# Side-chain substitutions in a nanobody against a DUF1902 protein

The target is a DUF1902 domain-containing protein from Desulfobulbales.

Target sequence: MTELLIIKAKEGYYRFTDDGYLPCEMNKGSVFPLEQVDKAKRLCAALQQDGIADAALIKLTIIEEPYVER

Starting nanobody, numbered sequentially along its chain: AVQLQASGGGFVQPGGSLRLSCAASGFTINSWRTGWFRQAPGKEREFVSSISLDGDSINYADSVKGRFTISRDNSKNTVYLQMNSLRAEDTATYYCAKKKVSEDGSYWDYWGQGTQVTVSS

Folding the sequences together gives this model.
Amino acid sequence: MTELLIIKAKEGYYRFTDDGYLPCEMNKGSVFPLEQVDKAKRLCAALQQDGIADAALIKLTIIEEPYVER
Amino acid sequence: AVQLQASGGGFVQPGGSLRLSCAASGFTINSWRTGWFRQAPGKEREFVSSISLDGDSINYADSVKGRFTISRDNSKNTVYLQMNSLRAEDTATYYCAKKKVSEDGSYWDYWGQGTQVTVSS
Repeated sequence: MTELLIIKAKEGYYRFTDDGYLPCEMNKGSVFPLEQVDKAKRLCAALQQDGIADAALIKLTIIEEPYVER
Repeated sequence: AVQLQASGGGFVQPGGSLRLSCAASGFTINSWRTGWFRQAPGKEREFVSSISLDGDSINYADSVKGRFTISRDNSKNTVYLQMNSLRAEDTATYYCAKKKVSEDGSYWDYWGQGTQVTVSS
């Protein structure tokens, strides 16, 4: 079980680089381990300050299972 | 609207120091890479320095390394350029800019009015 943080708003998920951000699908969104929650909070707040008022931190819980065709 | 206001230029002797300020509005510096460029008369605009949205990635042009320091104050939404050991070749109009990011990459956008730096004896 893997738990990560991602930033989401109405437009979609967000990817961050050293240069800035853009909205994207979930599979391209930037993820943060839980120990980086302070960084994720600062980025979420920055999006809100840029006018993405509904930007929020989302906890992703990822469970791996063997793929079995039926 | 995005605005970038550079200030702090002036006349200084070789070996002297100046501190430039770039006050940003319409965006937060916590979301976008910002930086400094300069242009001397008859020359192309050249990169000087940049700082990432989290402050952790800093770049300098080779010609200014060890003499110039970029920094920022998040509470004032302002980026600074501390220029030490100034030389005649540092004479230029200094501009600040911010990055814009798209699926195709990133590029410098939103140029402020420049501030003149003149280094002469």

All structures and binding changes here are computed predictions, not laboratory measurements.

## Trial 1: R33L

The starting nanobody serves as the first working design. Its R33, in CDR1, rests against target loop residue D19, forming both a salt bridge and a hydrogen bond between their backbones. This trial substitutes leucine.

Versus the working design, the R33L variant is predicted to be the weaker binder. The variant cannot be placed reliably on the target, so its contacts are unknown. Leucine has no charge to offer D19, which makes loss of the salt bridge a plausible cause. R33 stays.

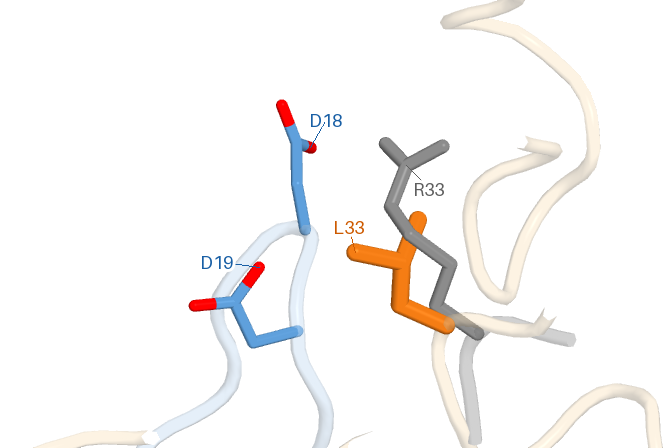
R33L near target D18 and D19, with the old side chain in gray, the new one in orange and the target's residues in blue. These views use one predicted model apiece and draw its polar contacts as dashes; only those that persist from model to model count as bonds in the text.

## Trial 2: K99Y

Binder K99, in CDR3, also touches target D19 and forms a salt bridge with it. Here it becomes tyrosine.

The predicted takeaway for K99Y is that binding deteriorates sharply. Again the modelled complex is too uncertain to interpret. A bulky, neutral ring is probably a poor replacement for a flexible cation beside the aspartate, and the working design keeps its lysine.

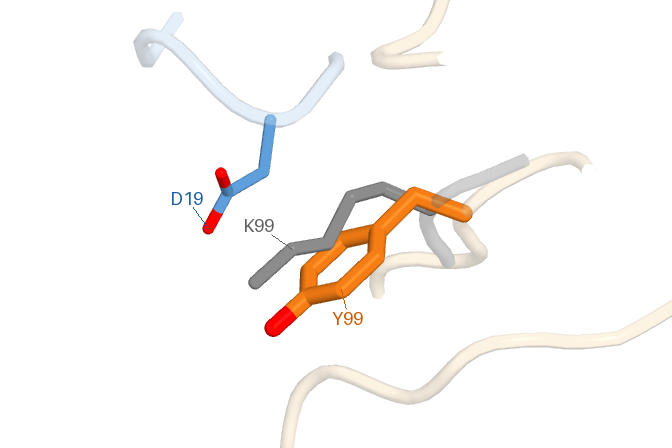
K99Y shown with target D19.

## Trial 3: S31G

In CDR1, S31 lies against target Y21 and hydrogen bonds to target D50 and the backbone of A46. Substituting glycine removes its side chain.

The computed binding call for S31G is a gain. Glycine gives up those hydrogen bonds and only grazes target D19, G20, Y21 and A46, while binder L53 gains contact with target G20. The serine's bonds may not repay the cost of stripping water from its hydroxyl, or a smaller residue may let the loops settle better. S31G enters the working design.

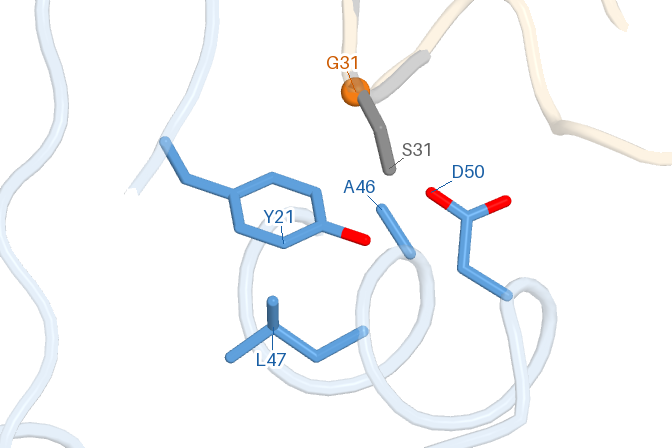
S31G among target Y21, A46, L47 and D50.

## Trial 4: D54L

Binder D54, in CDR2, sits near target D18, another negatively charged residue. Leucine replaces it with a nonpolar side chain of similar shape.

Carrying D54L, the binder is expected to attach to the target far more firmly. L54 settles against K39, R42 and L43 on a target helix, and its backbone hydrogen bonds to R42. Neighbouring binder L53 trades contact with target D19 for L43.

The likely benefit is twofold: a repulsion disappears, and leucine meets a surface formed by L43 and the hydrocarbon stems of the basic residues. This apparently outweighs the new like-charge approaches of binder D56 to target D18 and binder framework R72 to target R42. D54L is carried forward.

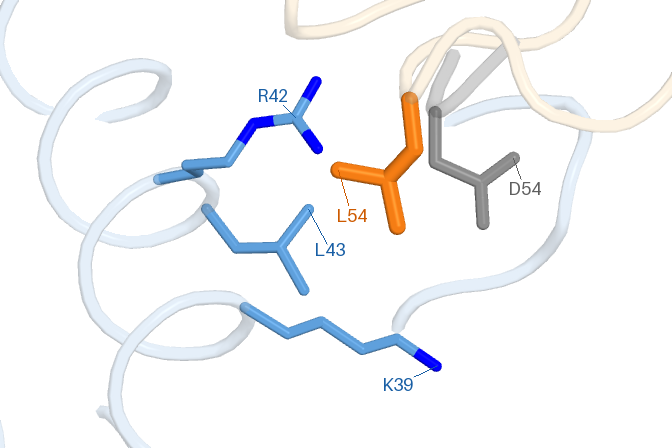
D54L beside target K39, R42 and L43.

## Trial 5: N30L/S52H

N30 in CDR1 hydrogen bonds to target Q49, and S52 in CDR2 touches target D18. They become leucine and histidine, respectively.

Against the working design, the N30L/S52H variant is modelled as much the weaker binder. L30 loses the hydrogen bond and scarcely reaches target A46 and Q49. H52 still touches D18, and binder R33 gains a bond to that residue's backbone, but binder L53 loses its own backbone bond to D18 and its contact with target L43. The larger histidine may displace CDR2, although its effect cannot be separated from that of N30L. Neither is kept.

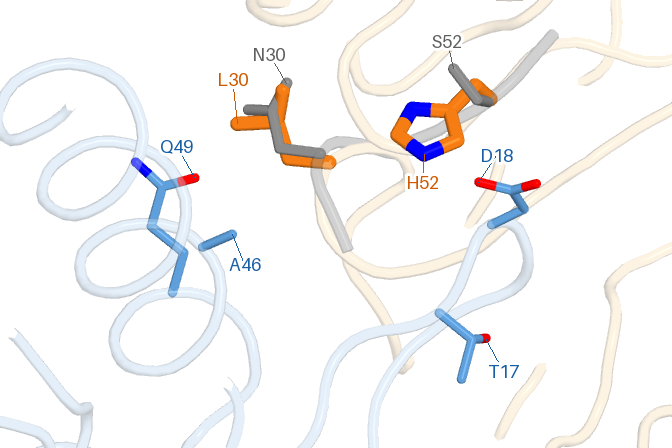
N30L/S52H with target T17, D18, A46 and Q49.

## Trial 6: D56Y

The carboxylate of D56, in CDR2, lies close to that of target D18. This trial puts tyrosine in its place.

For D56Y, the prediction is that binding deteriorates. Y56 contacts target K39 and hydrogen bonds to target R42, and the like-charge pairing is gone. These changes look favorable and do not explain the result, a reminder that removing an apparent repulsion need not help. D56 remains.

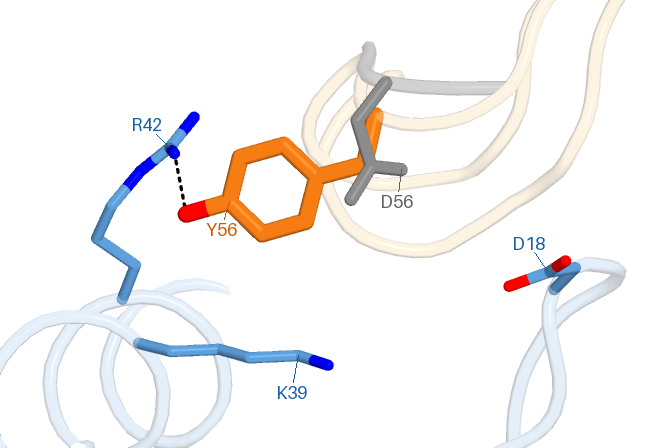
D56Y near target D18, K39 and R42.

## Trial 7: L53R

Binder L53, in CDR2, nestles against target D18, G20 and L43, and its backbone pairs with that of D18. It is changed to arginine.

The predicted call for L53R against the target is a large loss. R53 keeps the backbone pairing, reaches target F16 and bonds to the backbone of target T17, but leaves L43. Binder L54 loses its hydrogen bond to target R42, and binder T28 shifts toward target D50, giving up its A46 contact and Q49 bond. A long, charged side chain probably fits badly in this partly nonpolar spot between loop and helix. L53 is retained.

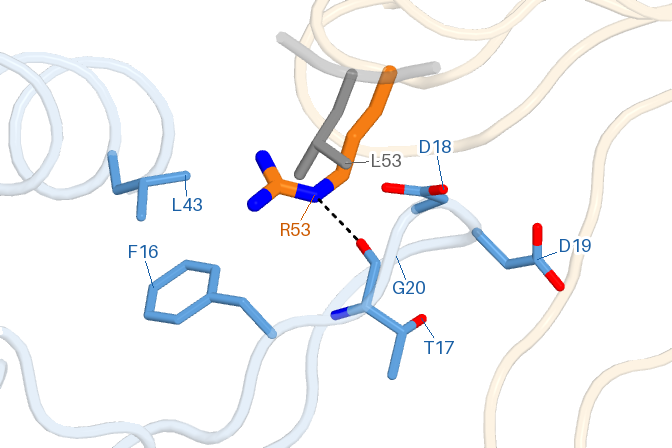
L53R among target F16, T17, D18, D19, G20 and L43.

## Trial 8: E103D

E103, in CDR3, makes only glancing contact with target R15, L22 and K28. Aspartate keeps its charge on a shorter side chain.

With E103D, the binder is expected to attach about as firmly as before. D103 still brushes R15 and L22 but no longer reaches K28. Such marginal contacts seem to make side-chain length unimportant here. The working design is unchanged.

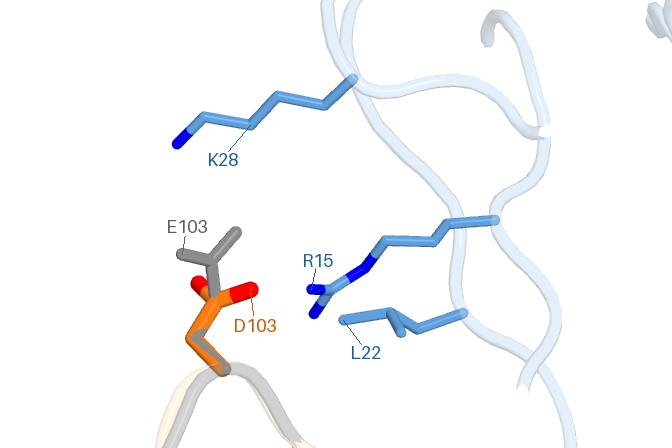
E103D with target R15, L22 and K28.

## Trial 9: S52D/K99R

Binder S52, which lies against target D18, becomes aspartate. Binder K99, a salt-bridge partner of target D19, becomes arginine.

Versus the working design, S52D/K99R is predicted to be a far weaker binder. R99 preserves the salt bridge, whereas D52 brings a negative charge up against D18. Binder L53 loses its backbone bond to D18 and binder T28 leaves target A46, although binder D56 exchanges its proximity to D18 for a salt bridge with target R42. Repulsion at position 52 is the more evident suspect, but neither substitution is tested alone. Both are set aside.

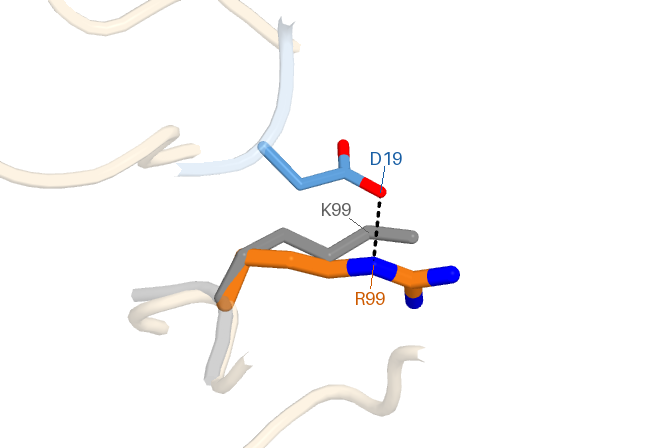
K99R beside target D19.

## Trial 10: K99Y/V101I

Both substitutions fall in CDR3. Tyrosine replaces K99, which pairs with target D19, and isoleucine replaces V101, which touches target D19 and G20.

The computed takeaway for K99Y/V101I is that binding deteriorates greatly. Y99 touches D19 without a salt bridge, and binder S106 loses its hydrogen bond and packing there. I101 extends to target Y21 and L22, and binder L53 regains contact with D19. Since K99Y alone also gives a large predicted loss, the added packing probably cannot replace the polar interactions around D19. The pair is not adopted.

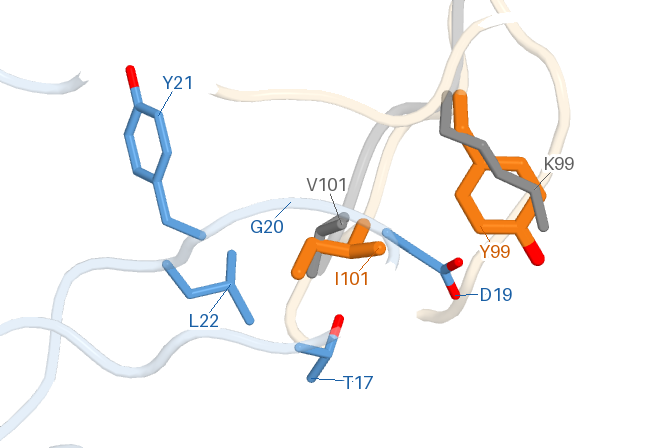
K99Y/V101I with target T17, D19, G20, Y21 and L22.

## Trial 11: T28N/S102W

T28, in CDR1, rests on target A46 and Q49, hydrogen bonds to Q49 and bonds through its backbone to target D50. S102, in CDR3, just brushes target L22. They become asparagine and tryptophan.

The modelled binding call for T28N/S102W is a loss. N28 touches Q49 and D50 and keeps the backbone bond, but loses the A46 contact and the Q49 hydrogen bond. W102, despite its size, still only skims L22. Threonine's combination of methyl and hydroxyl may suit the helix better, though a cost from tryptophan cannot be excluded. T28 and S102 stay.

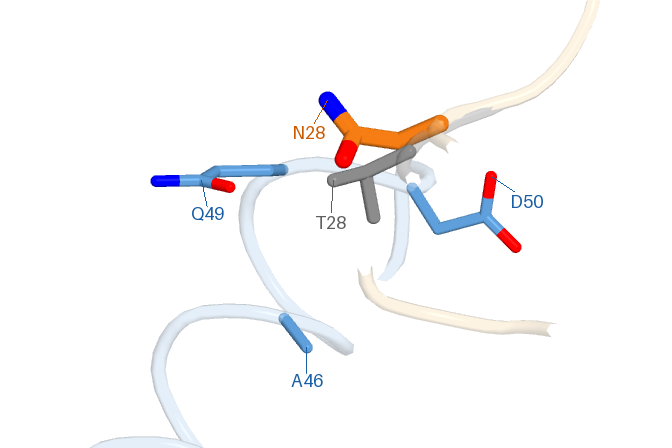
T28N beside target A46, Q49 and D50.

## Trial 12: G31A/D109A

G31, in CDR1, lightly touches target D19, G20, Y21 and A46, while D109, in CDR3, has no consistent contact with the target. Both become alanine.

Carrying G31A/D109A, the binder is predicted to attach more firmly. A31 fits against target Y21, A46 and D50, and binder T28 gains packing with D50. A109 still makes no lasting contact. A methyl group at position 31 plausibly fills a small space without the burial cost of serine's hydroxyl, but D109A could contribute indirectly through charge or loop shape. Both join the working design.

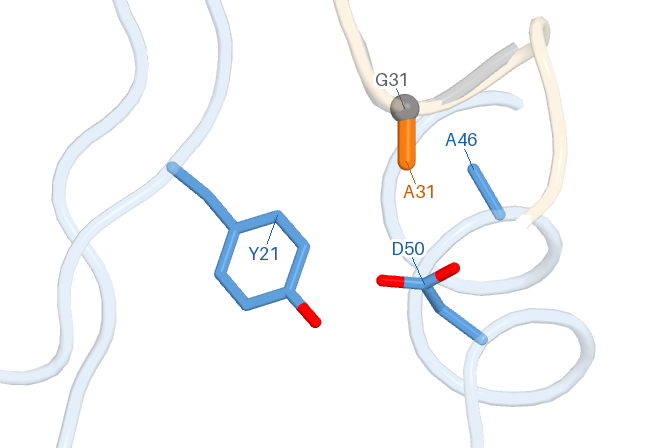
G31A among target Y21, A46 and D50.

## Trial 13: W32H

W32, in CDR1, lies across target G20 and Y21 and hydrogen bonds to target D50. Histidine substitutes a smaller ring.

Compared with the working design, the W32H variant is predicted to be about an equally good binder. H32 touches Y21 and D50 and preserves the hydrogen bond. The G20 contact lapses, as does that of binder A31 with D50. A ring that can donate a hydrogen bond appears sufficient, and with no clear advantage to the change, W32 stays.

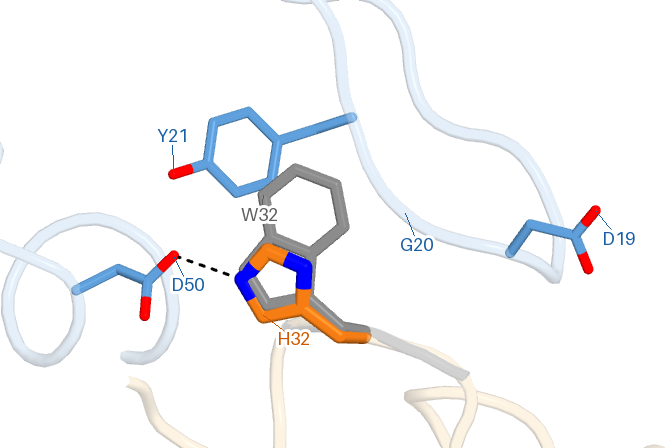
W32H with target D19, G20, Y21 and D50.

## Trial 14: V101T

In the working design, V101 of CDR3 contacts target D19, G20 and L22. Threonine exchanges one of its methyl groups for a hydroxyl.

The takeaway for V101T is that predicted binding holds roughly steady. T101 keeps the G20 contact and hydrogen bonds to the backbone of target Y21, while losing its packing with D19 and L22. The new bond may offset the lost contacts. Valine is kept.

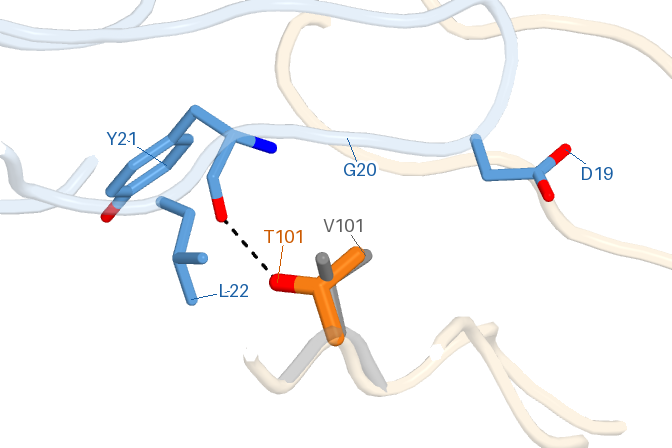
V101T near target D19, G20, Y21 and L22.

## Trial 15: W32R/V101I

Arginine replaces binder W32, which covers target G20 and Y21 and bonds to D50. Isoleucine replaces binder V101, which meets target D19, G20 and L22.

The computed call for W32R/V101I is a loss of binding. R32 keeps Y21 and forms a salt bridge with D50 but leaves G20, while I101 has the same partners as valine. Histidine also gives up G20 without evident cost, so losing the aromatic ring is a likelier explanation, although V101I may share responsibility. Neither substitution is carried forward.

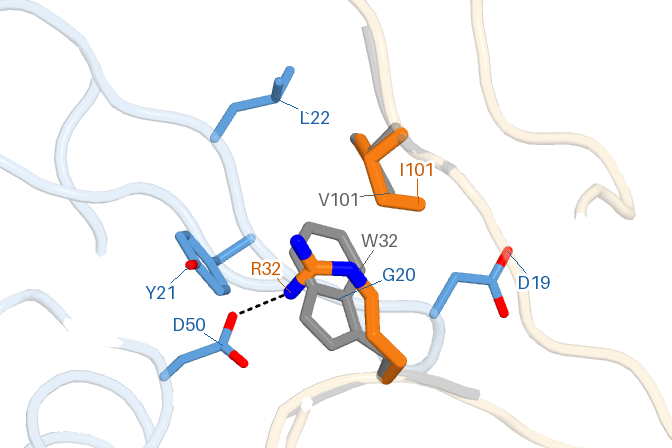
W32R/V101I with target D19, G20, Y21, L22 and D50.

## Trial 16: V101Y/S102R

In CDR3, V101 touches target D19, G20 and L22, and S102 grazes L22. They become tyrosine and arginine.

With V101Y/S102R, the binder is expected to attach with about equal firmness. Y101 lies against target G20, Y21 and L22 and hydrogen bonds to target T17. R102 finds no stable partner, and binder L53 loses its backbone bond to target D18. Gains and losses may cancel, and the working design stands.

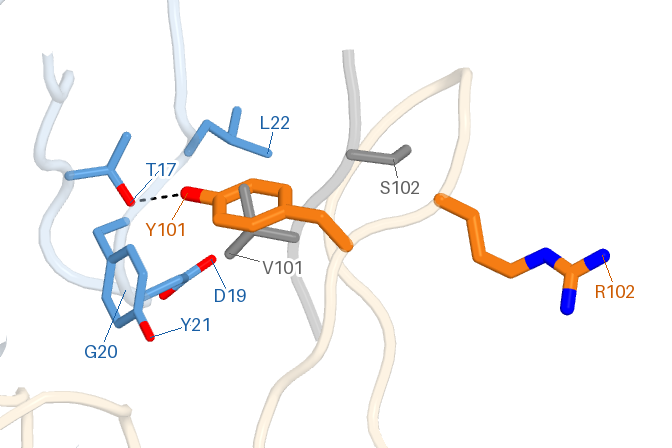
V101Y/S102R with target T17, D19, G20, Y21 and L22.

## The final design and what the target favors

The best design overall is that of trial 12. It differs from the start by S31A/D54L/D109A and is predicted to bind far better.

Final sequence: AVQLQASGGGFVQPGGSLRLSCAASGFTINAWRTGWFRQAPGKEREFVSSISLLGDSINYADSVKGRFTISRDNSKNTVYLQMNSLRAEDTATYYCAKKKVSEDGSYWAYWGQGTQVTVSS

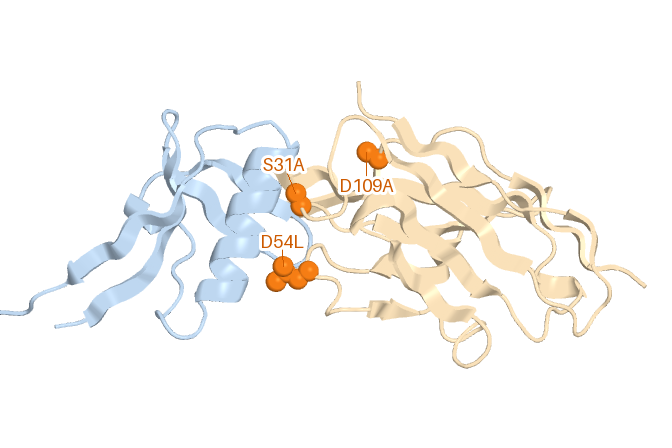
The whole final complex, with the target in pale blue, the binder in pale orange and the side chains that differ from the start as orange spheres.

The predictions favor a binder that engages both the target's acidic D18–D19 loop and its K39–D50 helical surface. At the loop, they favor positive side chains at binder positions 33 and 99 to pair with target D19, accompanied by a hydrogen bond from binder S106. Toward the helix, they favor leucines at binder positions 53 and 54, with D54L giving the largest predicted gain.

In CDR1, the preferred arrangement has a small residue without a hydroxyl at 31 and a hydrogen-bonding ring at 32, facing target Y21 and D50. Binder T28 and N30, which bond to target Q49, and the small, neutral S52 beside target D18 also appear worth keeping, though that evidence comes from paired substitutions. Binder positions 101 to 103 tolerate several changes.

The predictions argue against replacing the cations beside target D19 with neutral, hydrophobic residues, against arginine at binder position 53 or tyrosine at 56, and more tentatively against bulk or negative charge at 52 and arginine at 32.